# Designing a minibinder for ribosomal protein uS15

How does a small protein grip a surface that is both oily and positively charged? This site on uS15, a protein of the bacterial small ribosomal subunit, mixes leucine, valine and isoleucine with lysine and arginine. A partner must cover the hydrocarbon while accommodating the charges beside it.

Target sequence: MTKKAEELKMHEKDTGSSEVQIALLTGKIETLSAHIKQFKKDKHSSVGLLRAVNRRKKLLEYLKKNKFDSYKNVLTQLNLRK

Starting binder, 94 residues: DDEDEEEEEVLRAMISELAFSPSAEGMIGSLRSILSMFSDDESAYVILEGLREAARDAKDDEEIAEVIEELIEKVEEAESPAEAWEAIVEFLSQ

Co-folded model of the target and the binder:
């Protein structure tokens, strides 16, 4: 029963898994961007940054089309963390 | 050079995400941060491509679209990459 209750909570929080990934990617993008600004020739950071930006964009497009309320919340959260 | 193409793709992708800004102020802050990573006036053309993509994605957000389109107009008025770059920098200093 305890595992089943946790699965239900995880299922309900799965509606926010894209939002969590966007938040994590945003932190990664901020870190990589700051690094590239300081060390402009670091090609490893550029590849990681490109991958993170593209993934975040796809998740944002998904939220905008399928979960618009969540999309607006994510935008507000990202703006507040700037 | 292949390494330059990766940097250009990063720049274009980050600029195109400006369409997903929550406000004009947030968009300008993001743009300023992006530009601090690049100092090449030839980047202005890549920025213009990204802005055009962002404008299409922001059509349903009047505040964001208006700012993007204003910047596009200023960049398109430029007659050289150096002038385009300066137009972007001047836009951000307001």

Every structure and binding effect here comes from computation, not measurement. Each candidate is built on the baseline, the best design so far, and compared with it.

## Glu3→Asp and Glu7→Arg

Is it correct to say that Glu3→Asp with Glu7→Arg outperforms the baseline?

Result: Correct; predicted binding improves greatly, and both mutations are kept.

In the binder's opening loop, position 3 gives up its contact with target Lys43. In helix 1, Glu7 only grazes target Lys40, whereas Arg7 rests against it. That packing may outweigh the like charges, but neither mutation is tested alone.

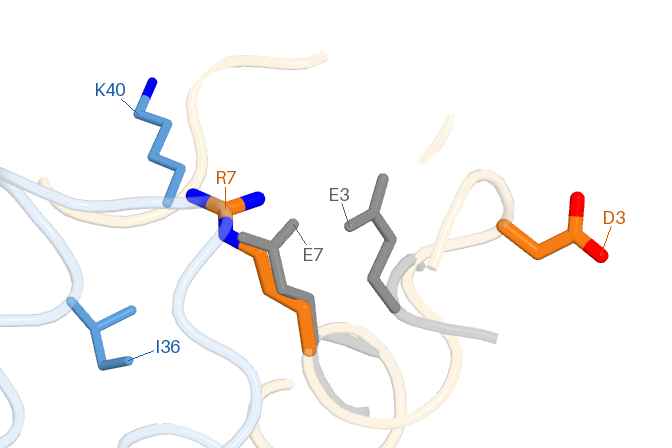
Glu3→Asp and Glu7→Arg near target Ile36 and Lys40, with old side chains gray, new ones orange and target residues blue. The close-ups each come from a single predicted structure, whose polar contacts are dashed; a bond that most other predictions lack is treated as absent in the text.

## Ala13→Met

How does Ala13→Met change binding?

Result: It sharply erodes predicted binding.

Ala13, in helix 1, lightly brushes target Leu50, Val53 and Asn54. Methionine presses against Val53, Asn54 and Lys57. More contact need not mean better fit: the helix probably lies too close to the target for a long side chain.

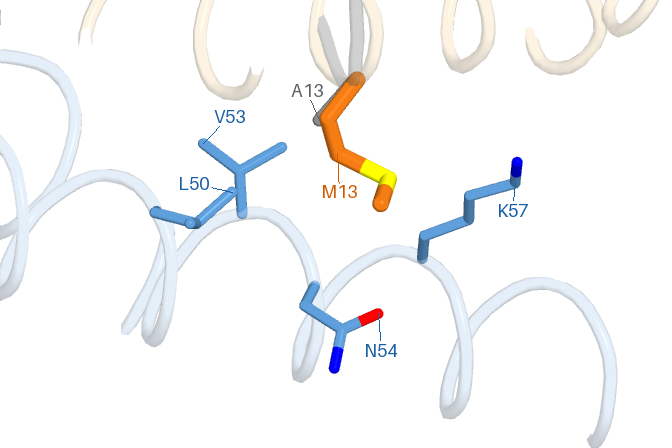
Ala13→Met beside target Leu50, Val53, Asn54 and Lys57.

## Pro22→Leu

True or false: Pro22→Leu changes binding very little.

Result: False; modelled binding improves, and Leu22 joins the baseline.

In the loop after helix 1, proline touches target Leu75 and Asn79. Leucine keeps Leu75, reaches Lys72 and Lys82, and forms a backbone-to-backbone hydrogen bond with Arg81. Binder Glu17 also gains a backbone hydrogen bond to Arg81. Removing proline's ring frees an amide NH and loosens the loop, which may help it meet the target's tail.

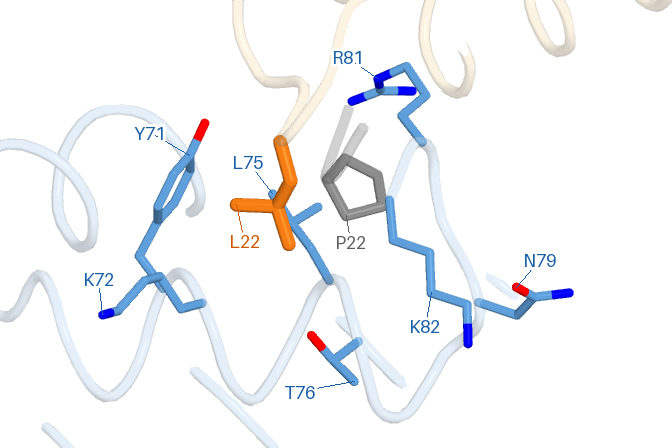
Pro22→Leu among target Lys72, Leu75, Asn79, Arg81 and Lys82.

## Leu22→Phe

How does Leu22→Phe compare with the baseline?

Result: It is predicted to underperform, so leucine stays.

The ring lies against target Leu75, Thr76 and Asn79, abandoning Lys72, Lys82 and the backbone bond to Arg81. Binder Glu17 loses contacts with Arg81 too. Phenylalanine also has an amide NH, so side-chain shape apparently matters as well.

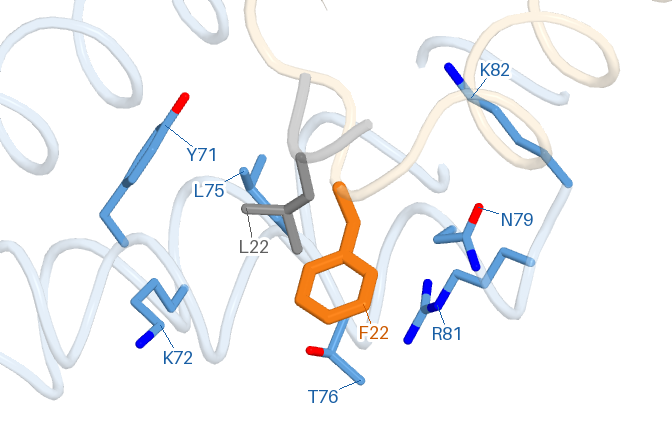
Leu22→Phe near target Lys72, Leu75, Thr76, Asn79 and Arg81.

## Met37→Ile and Ser43→Asn

Could you check whether Met37→Ile with Ser43→Asn gives the target a stronger partner?

Result: Yes, a stronger one in the model; both mutations carry forward.

In helix 2, Ile37 preserves methionine's contacts with target Ser33 and Ile36 and adds Lys37. Binder loop position 43 has no lasting target contact either way. A stiffer, branched hydrophobe may suit this patch, though the pair cannot be separated.

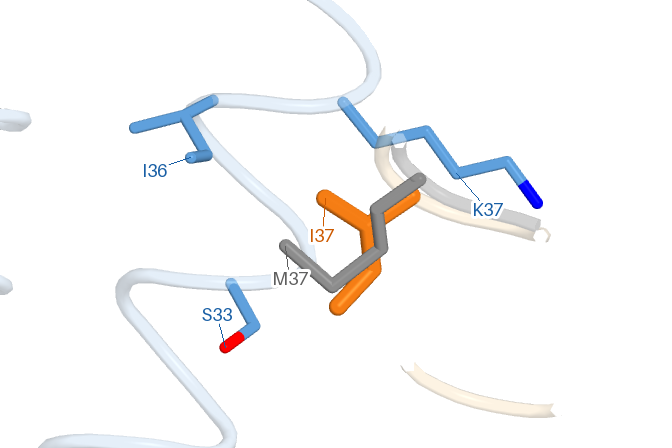
Met37→Ile against target Ser33, Ile36 and Lys37.

## Val10→Phe and Ala13→Ile

Is it correct that Val10→Phe with Ala13→Ile beats the baseline?

Result: Incorrect; computed binding is far poorer.

In helix 1, Val10 nestles against target Ser46, Leu49 and Leu50; phenylalanine keeps only Leu49 and reaches Ile36 and Val53. Ile13 adds target Lys57 to alanine's Val53 contact. Meanwhile, binder Met14 loses target Leu49, suggesting that the combined bulk unseats the helix.

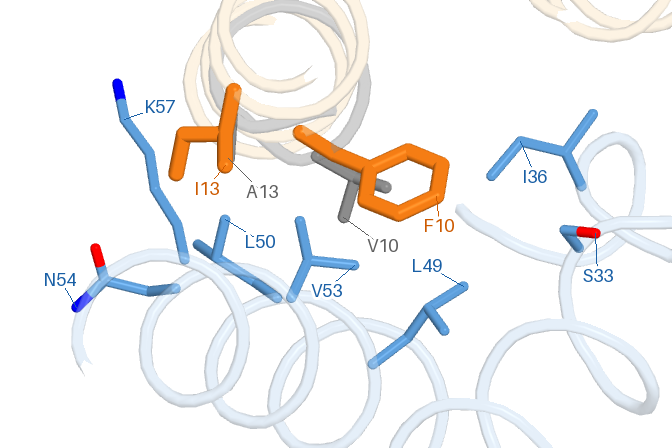
Val10→Phe and Ala13→Ile near target Ile36, Leu49, Leu50, Val53 and Lys57.

## Ala13→Arg and Asp40→Lys

Briefly, what do Ala13→Arg and Asp40→Lys do to binding?

Result: They weaken it severely in the prediction.

Arg13 trades target Val53 for Leu50 and a hydrogen bond to Asn54, but brings positive charge near Lys57. In helix 2, replacing binder Asp40 removes a salt bridge to target Lys40. Crowding and charge could both contribute.

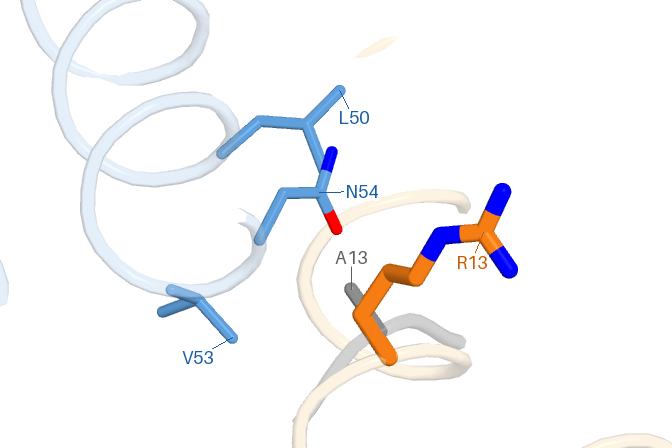
Ala13→Arg beside target Leu50, Val53 and Asn54.

## Glu9→Tyr and Ala13→Ile

True or false: Glu9→Tyr with Ala13→Ile makes little difference.

Result: False; predicted binding deteriorates greatly.

These helix 1 positions keep their target partners, Leu50 and Val53 respectively. Elsewhere, binder Val10 loses target Ser46, and binder Glu17 no longer leans on Leu60 and Arg81. Crowding at position 13 would fit the earlier candidates, though tyrosine may share the blame.

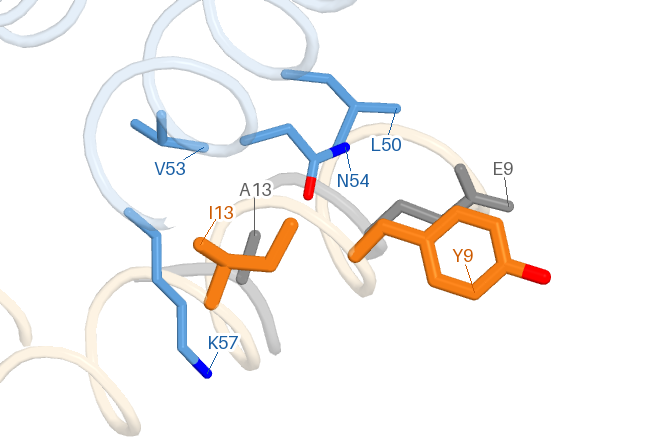
Glu9→Tyr and Ala13→Ile near target Leu50, Val53, Asn54 and Lys57.

## Ser36→Arg

How does Ser36→Arg measure up?

Result: It is expected to match the baseline, which stays unchanged.

Serine and arginine alike only skim target Lys37 from helix 2. This position seems peripheral enough to tolerate a positive charge.

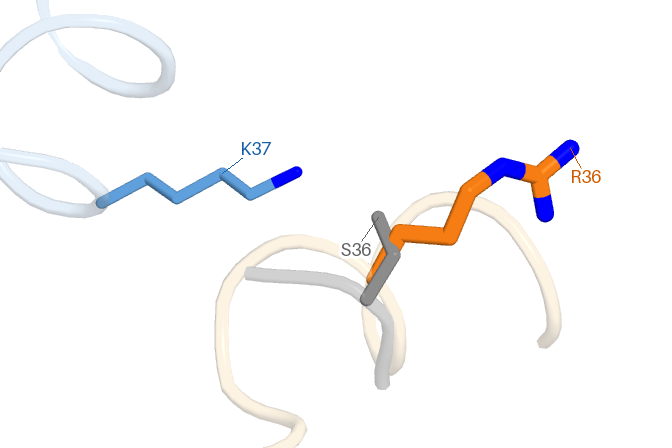
Ser36→Arg near target Lys37.

## Ser36→Ala and Asp57→Ser

Do Ser36→Ala and Asp57→Ser make a stronger partner?

Result: No, an equivalent one by computation; neither is kept.

Ala36 still just brushes target Lys37. In helix 3, Ser57 removes a negative charge near target Glu61 and grazes Lys64. Any repulsion relieved appears minor.

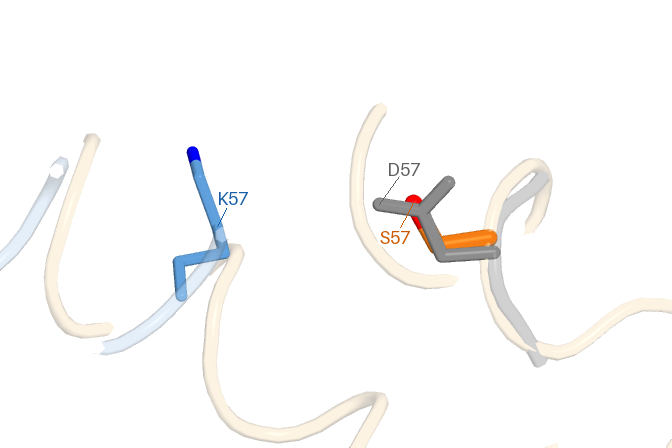
Binder Asp57→Ser, shown with target Lys57.

## Ala13→Val and Ser21→Ala

Is it correct that Ala13→Val with Ser21→Ala outperforms the baseline?

Result: Incorrect; it is predicted to underperform badly.

Val13 touches target Leu50 and Asn54 as well as Val53. In the binder's loop, Ala21 loses serine's hydrogen bond and packing with target Arg81. The whole binder shifts, and its Glu17 loses contacts with Leu60 and Arg81. Even valine may be too large, but the missing hydroxyl could also be responsible.

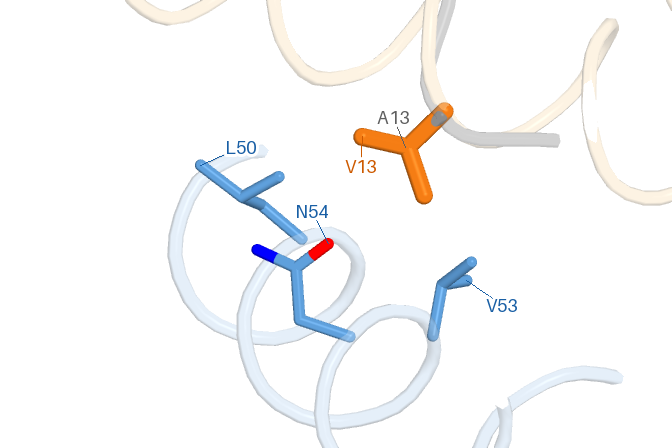
Ala13→Val beside target Leu50, Val53 and Asn54.

## Glu17→Tyr

How does Glu17→Tyr change binding?

Result: It greatly erodes modelled binding.

From helix 1, Glu17 forms salt bridges with target Arg56 and Arg81 and hydrogen-bonds to the backbone of Lys57. Tyrosine offers a hydrogen bond to Arg56 and lies against it and Leu60, but the salt bridges vanish and the binder moves. A neutral ring seems a poor substitute for a carboxylate between arginines.

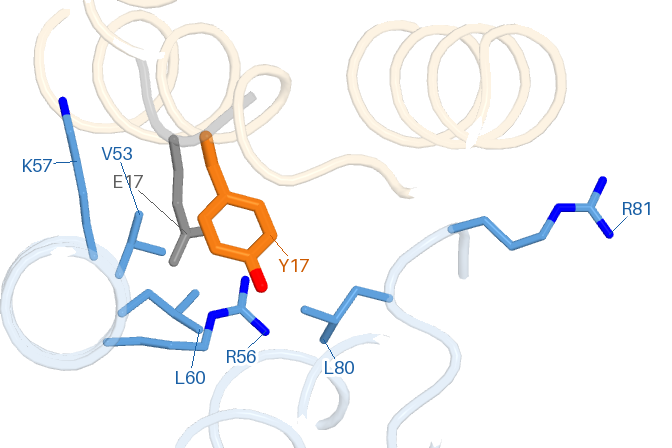
Glu17→Tyr among target Arg56, Lys57, Leu60 and Arg81.

## Ser36→Glu

True or false: Ser36→Glu changes binding very little.

Result: True, as predicted here; serine stays.

Like serine, glutamate makes only glancing contact with target Lys37, and no salt bridge forms. An opposite charge nearby does not guarantee a useful pairing.

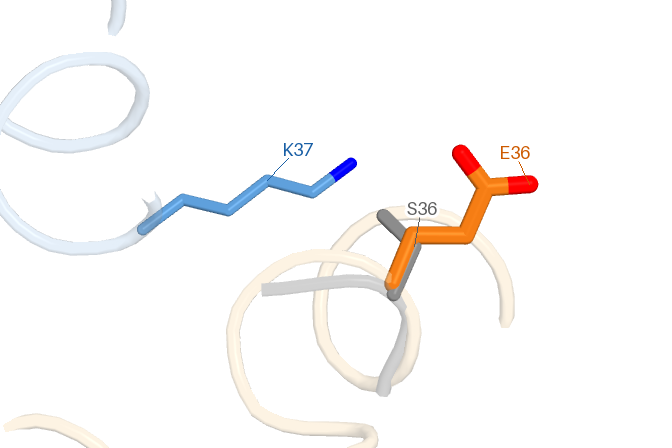
Ser36→Glu near target Lys37.

## Asp2→Glu and Ala44→Gly

How do Asp2→Glu and Ala44→Gly fare against the baseline?

Result: They are predicted to match it and are not kept.

In the opening loop, Asp2 grazes target Lys41, while the longer Glu2 makes a salt bridge with Lys43. Position 44, in helix 3, has no steady target contact before or after. The bridge may be too exposed to add much, or glycine may offset it.

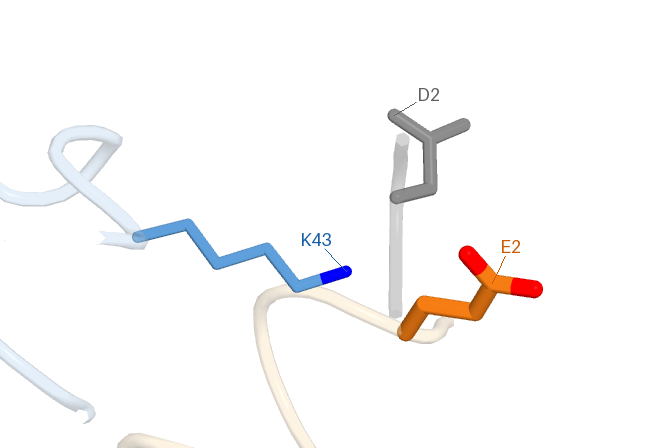
Asp2→Glu near target Lys43.

## Asp2→Trp and Arg7→Tyr

Would Asp2→Trp with Arg7→Tyr give the target a stronger partner?

Result: No, a weaker one in the model.

Trp2 settles against target Lys41, which aspartate only brushes. Tyr7 loses arginine's packing against target Lys40 and its hydrogen bond to the Ile36 backbone. Arginine's reach and hydrogen-bond donors may be worth the nearby like charge, although tryptophan's effect is unresolved.

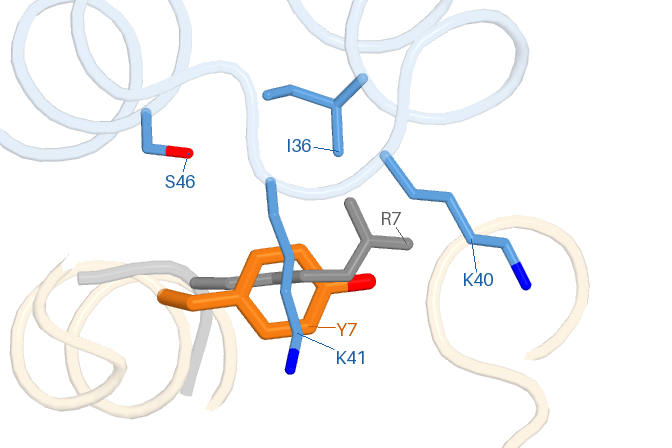
Arg7→Tyr near target Ile36, Lys40, Lys41 and Ser46.

## Phe20→Met and Ser36→Asp

Is it correct that Phe20→Met with Ser36→Asp improves on the baseline?

Result: Incorrect; computed binding is weaker.

Binder loop residue Phe20 spans target Lys57, Leu60, Glu61, Lys64 and Tyr71. Methionine loses Lys64, and the backbone hydrogen bond here switches from Arg81 to Tyr71. Asp36 gains a salt bridge with target Lys37. Given the tolerance at position 36, losing the ring is the likelier cause.

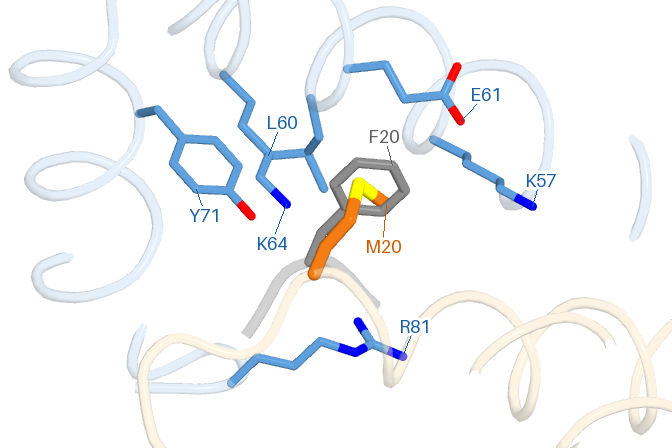
Phe20→Met among target Lys57, Leu60, Glu61, Lys64, Tyr71 and Arg81.

## Phe20→Val

What does Phe20→Val do to binding?

Result: Predicted binding falls steeply.

Valine's side chain reaches only target Leu60 and Glu61. The backbone bond again moves to Tyr71, and binder Ser21 loses its hydrogen bond to Arg81. With no accompanying mutation, this suggests that the broad ring both fills the site and positions the loop.

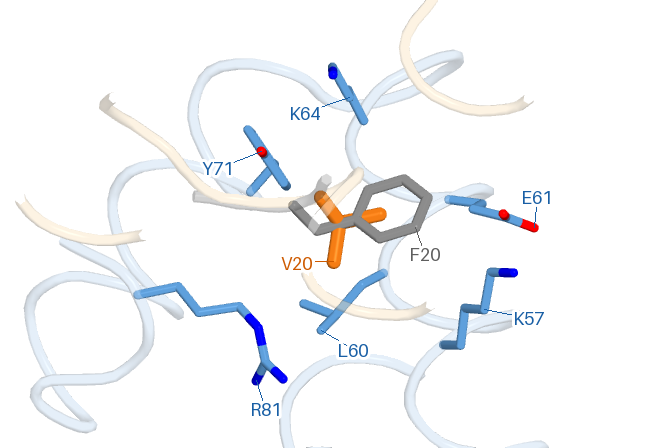
Phe20→Val near target Lys57, Leu60, Glu61, Tyr71 and Arg81.

## Ile37→Tyr and Ala58→Asp

True or false: Ile37→Tyr with Ala58→Asp hardly affects binding.

Result: False; the prediction is far worse, and no reliable bound arrangement emerges.

In the baseline, Ile37 fits against target Ser33, Ile36 and Lys37, while Ala58 in helix 3 has no lasting target contact. Tyrosine might crowd the interface, or aspartate might disturb the fold, but there are no trustworthy new contacts to settle this.

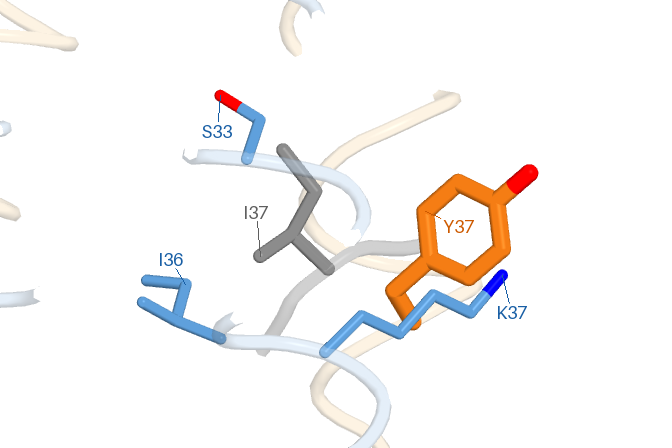
Ile37→Tyr laid onto the baseline's pose, beside target Ser33, Ile36 and Lys37.

## Phe20→Leu and Leu22→Met

How does Phe20→Leu with Leu22→Met compare?

Result: It is predicted to fall far short of the baseline.

Leu20 no longer packs against target Lys64 or Tyr71. Met22 gains Phe68 and Tyr71, loses Lys82 and keeps its backbone bond to Arg81, while binder Ser21 loses its hydrogen bond there. The loss of the ring is again a plausible cause, though methionine's share is unknown.

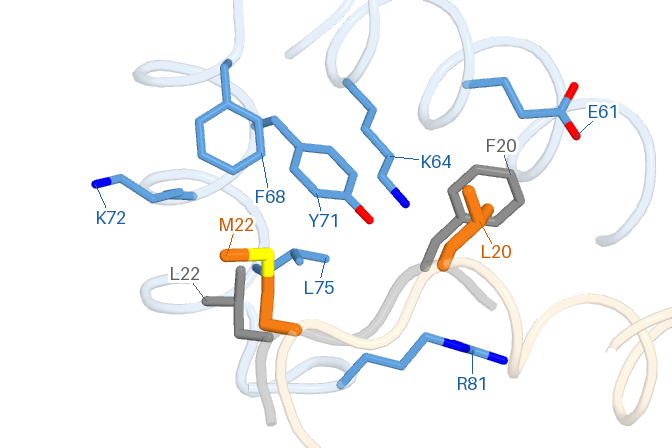
Phe20→Leu and Leu22→Met among target Lys64, Phe68, Tyr71, Lys72, Leu75 and Arg81.

## What this target wants from a binder

The best design carries Glu3→Asp, Glu7→Arg, Pro22→Leu, Met37→Ile and Ser43→Asn. It is predicted to bind far better than the start, with a confidently modelled interface.

Best design: DDDDEEREEVLRAMISELAFSLSAEGMIGSLRSILSIFSDDENAYVILEGLREAARDAKDDEEIAEVIEELIEKVEEAESPAEAWEAIVEFLSQ

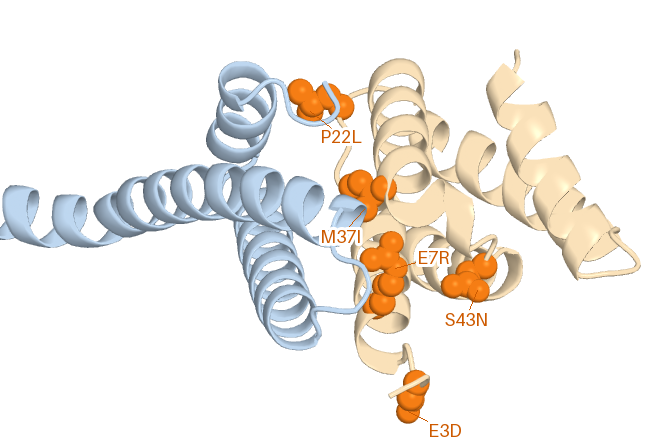
The final complex, with the target pale blue, the binder pale orange and side chains that differ from the start as orange spheres.

The predictions favor a close-fitting helix 1, with binder Val10, Ala13 and Met14 covering target Leu49, Leu50 and Val53. Position 13 should stay small, since every candidate that enlarges it fares much worse. They also favor an acidic Glu17 between target Arg56 and Arg81, followed by a loop with aromatic Phe20 over Leu60 and Tyr71, Ser21 hydrogen-bonding to Arg81, and aliphatic Leu22 against Leu75.

Toward the other end of the site, the modelled interface uses binder Arg7 and Asp40 near target Lys40, and Ile37 against target Ile36, though these are tested only in paired mutations. Binder position 36 tolerates varied chemistry, and extra peripheral salt bridges show no predicted benefit. The changes to avoid are those that crowd helix 1, remove the charge at 17, shrink the side chain at 20 or disturb the loop's hold on target Arg81.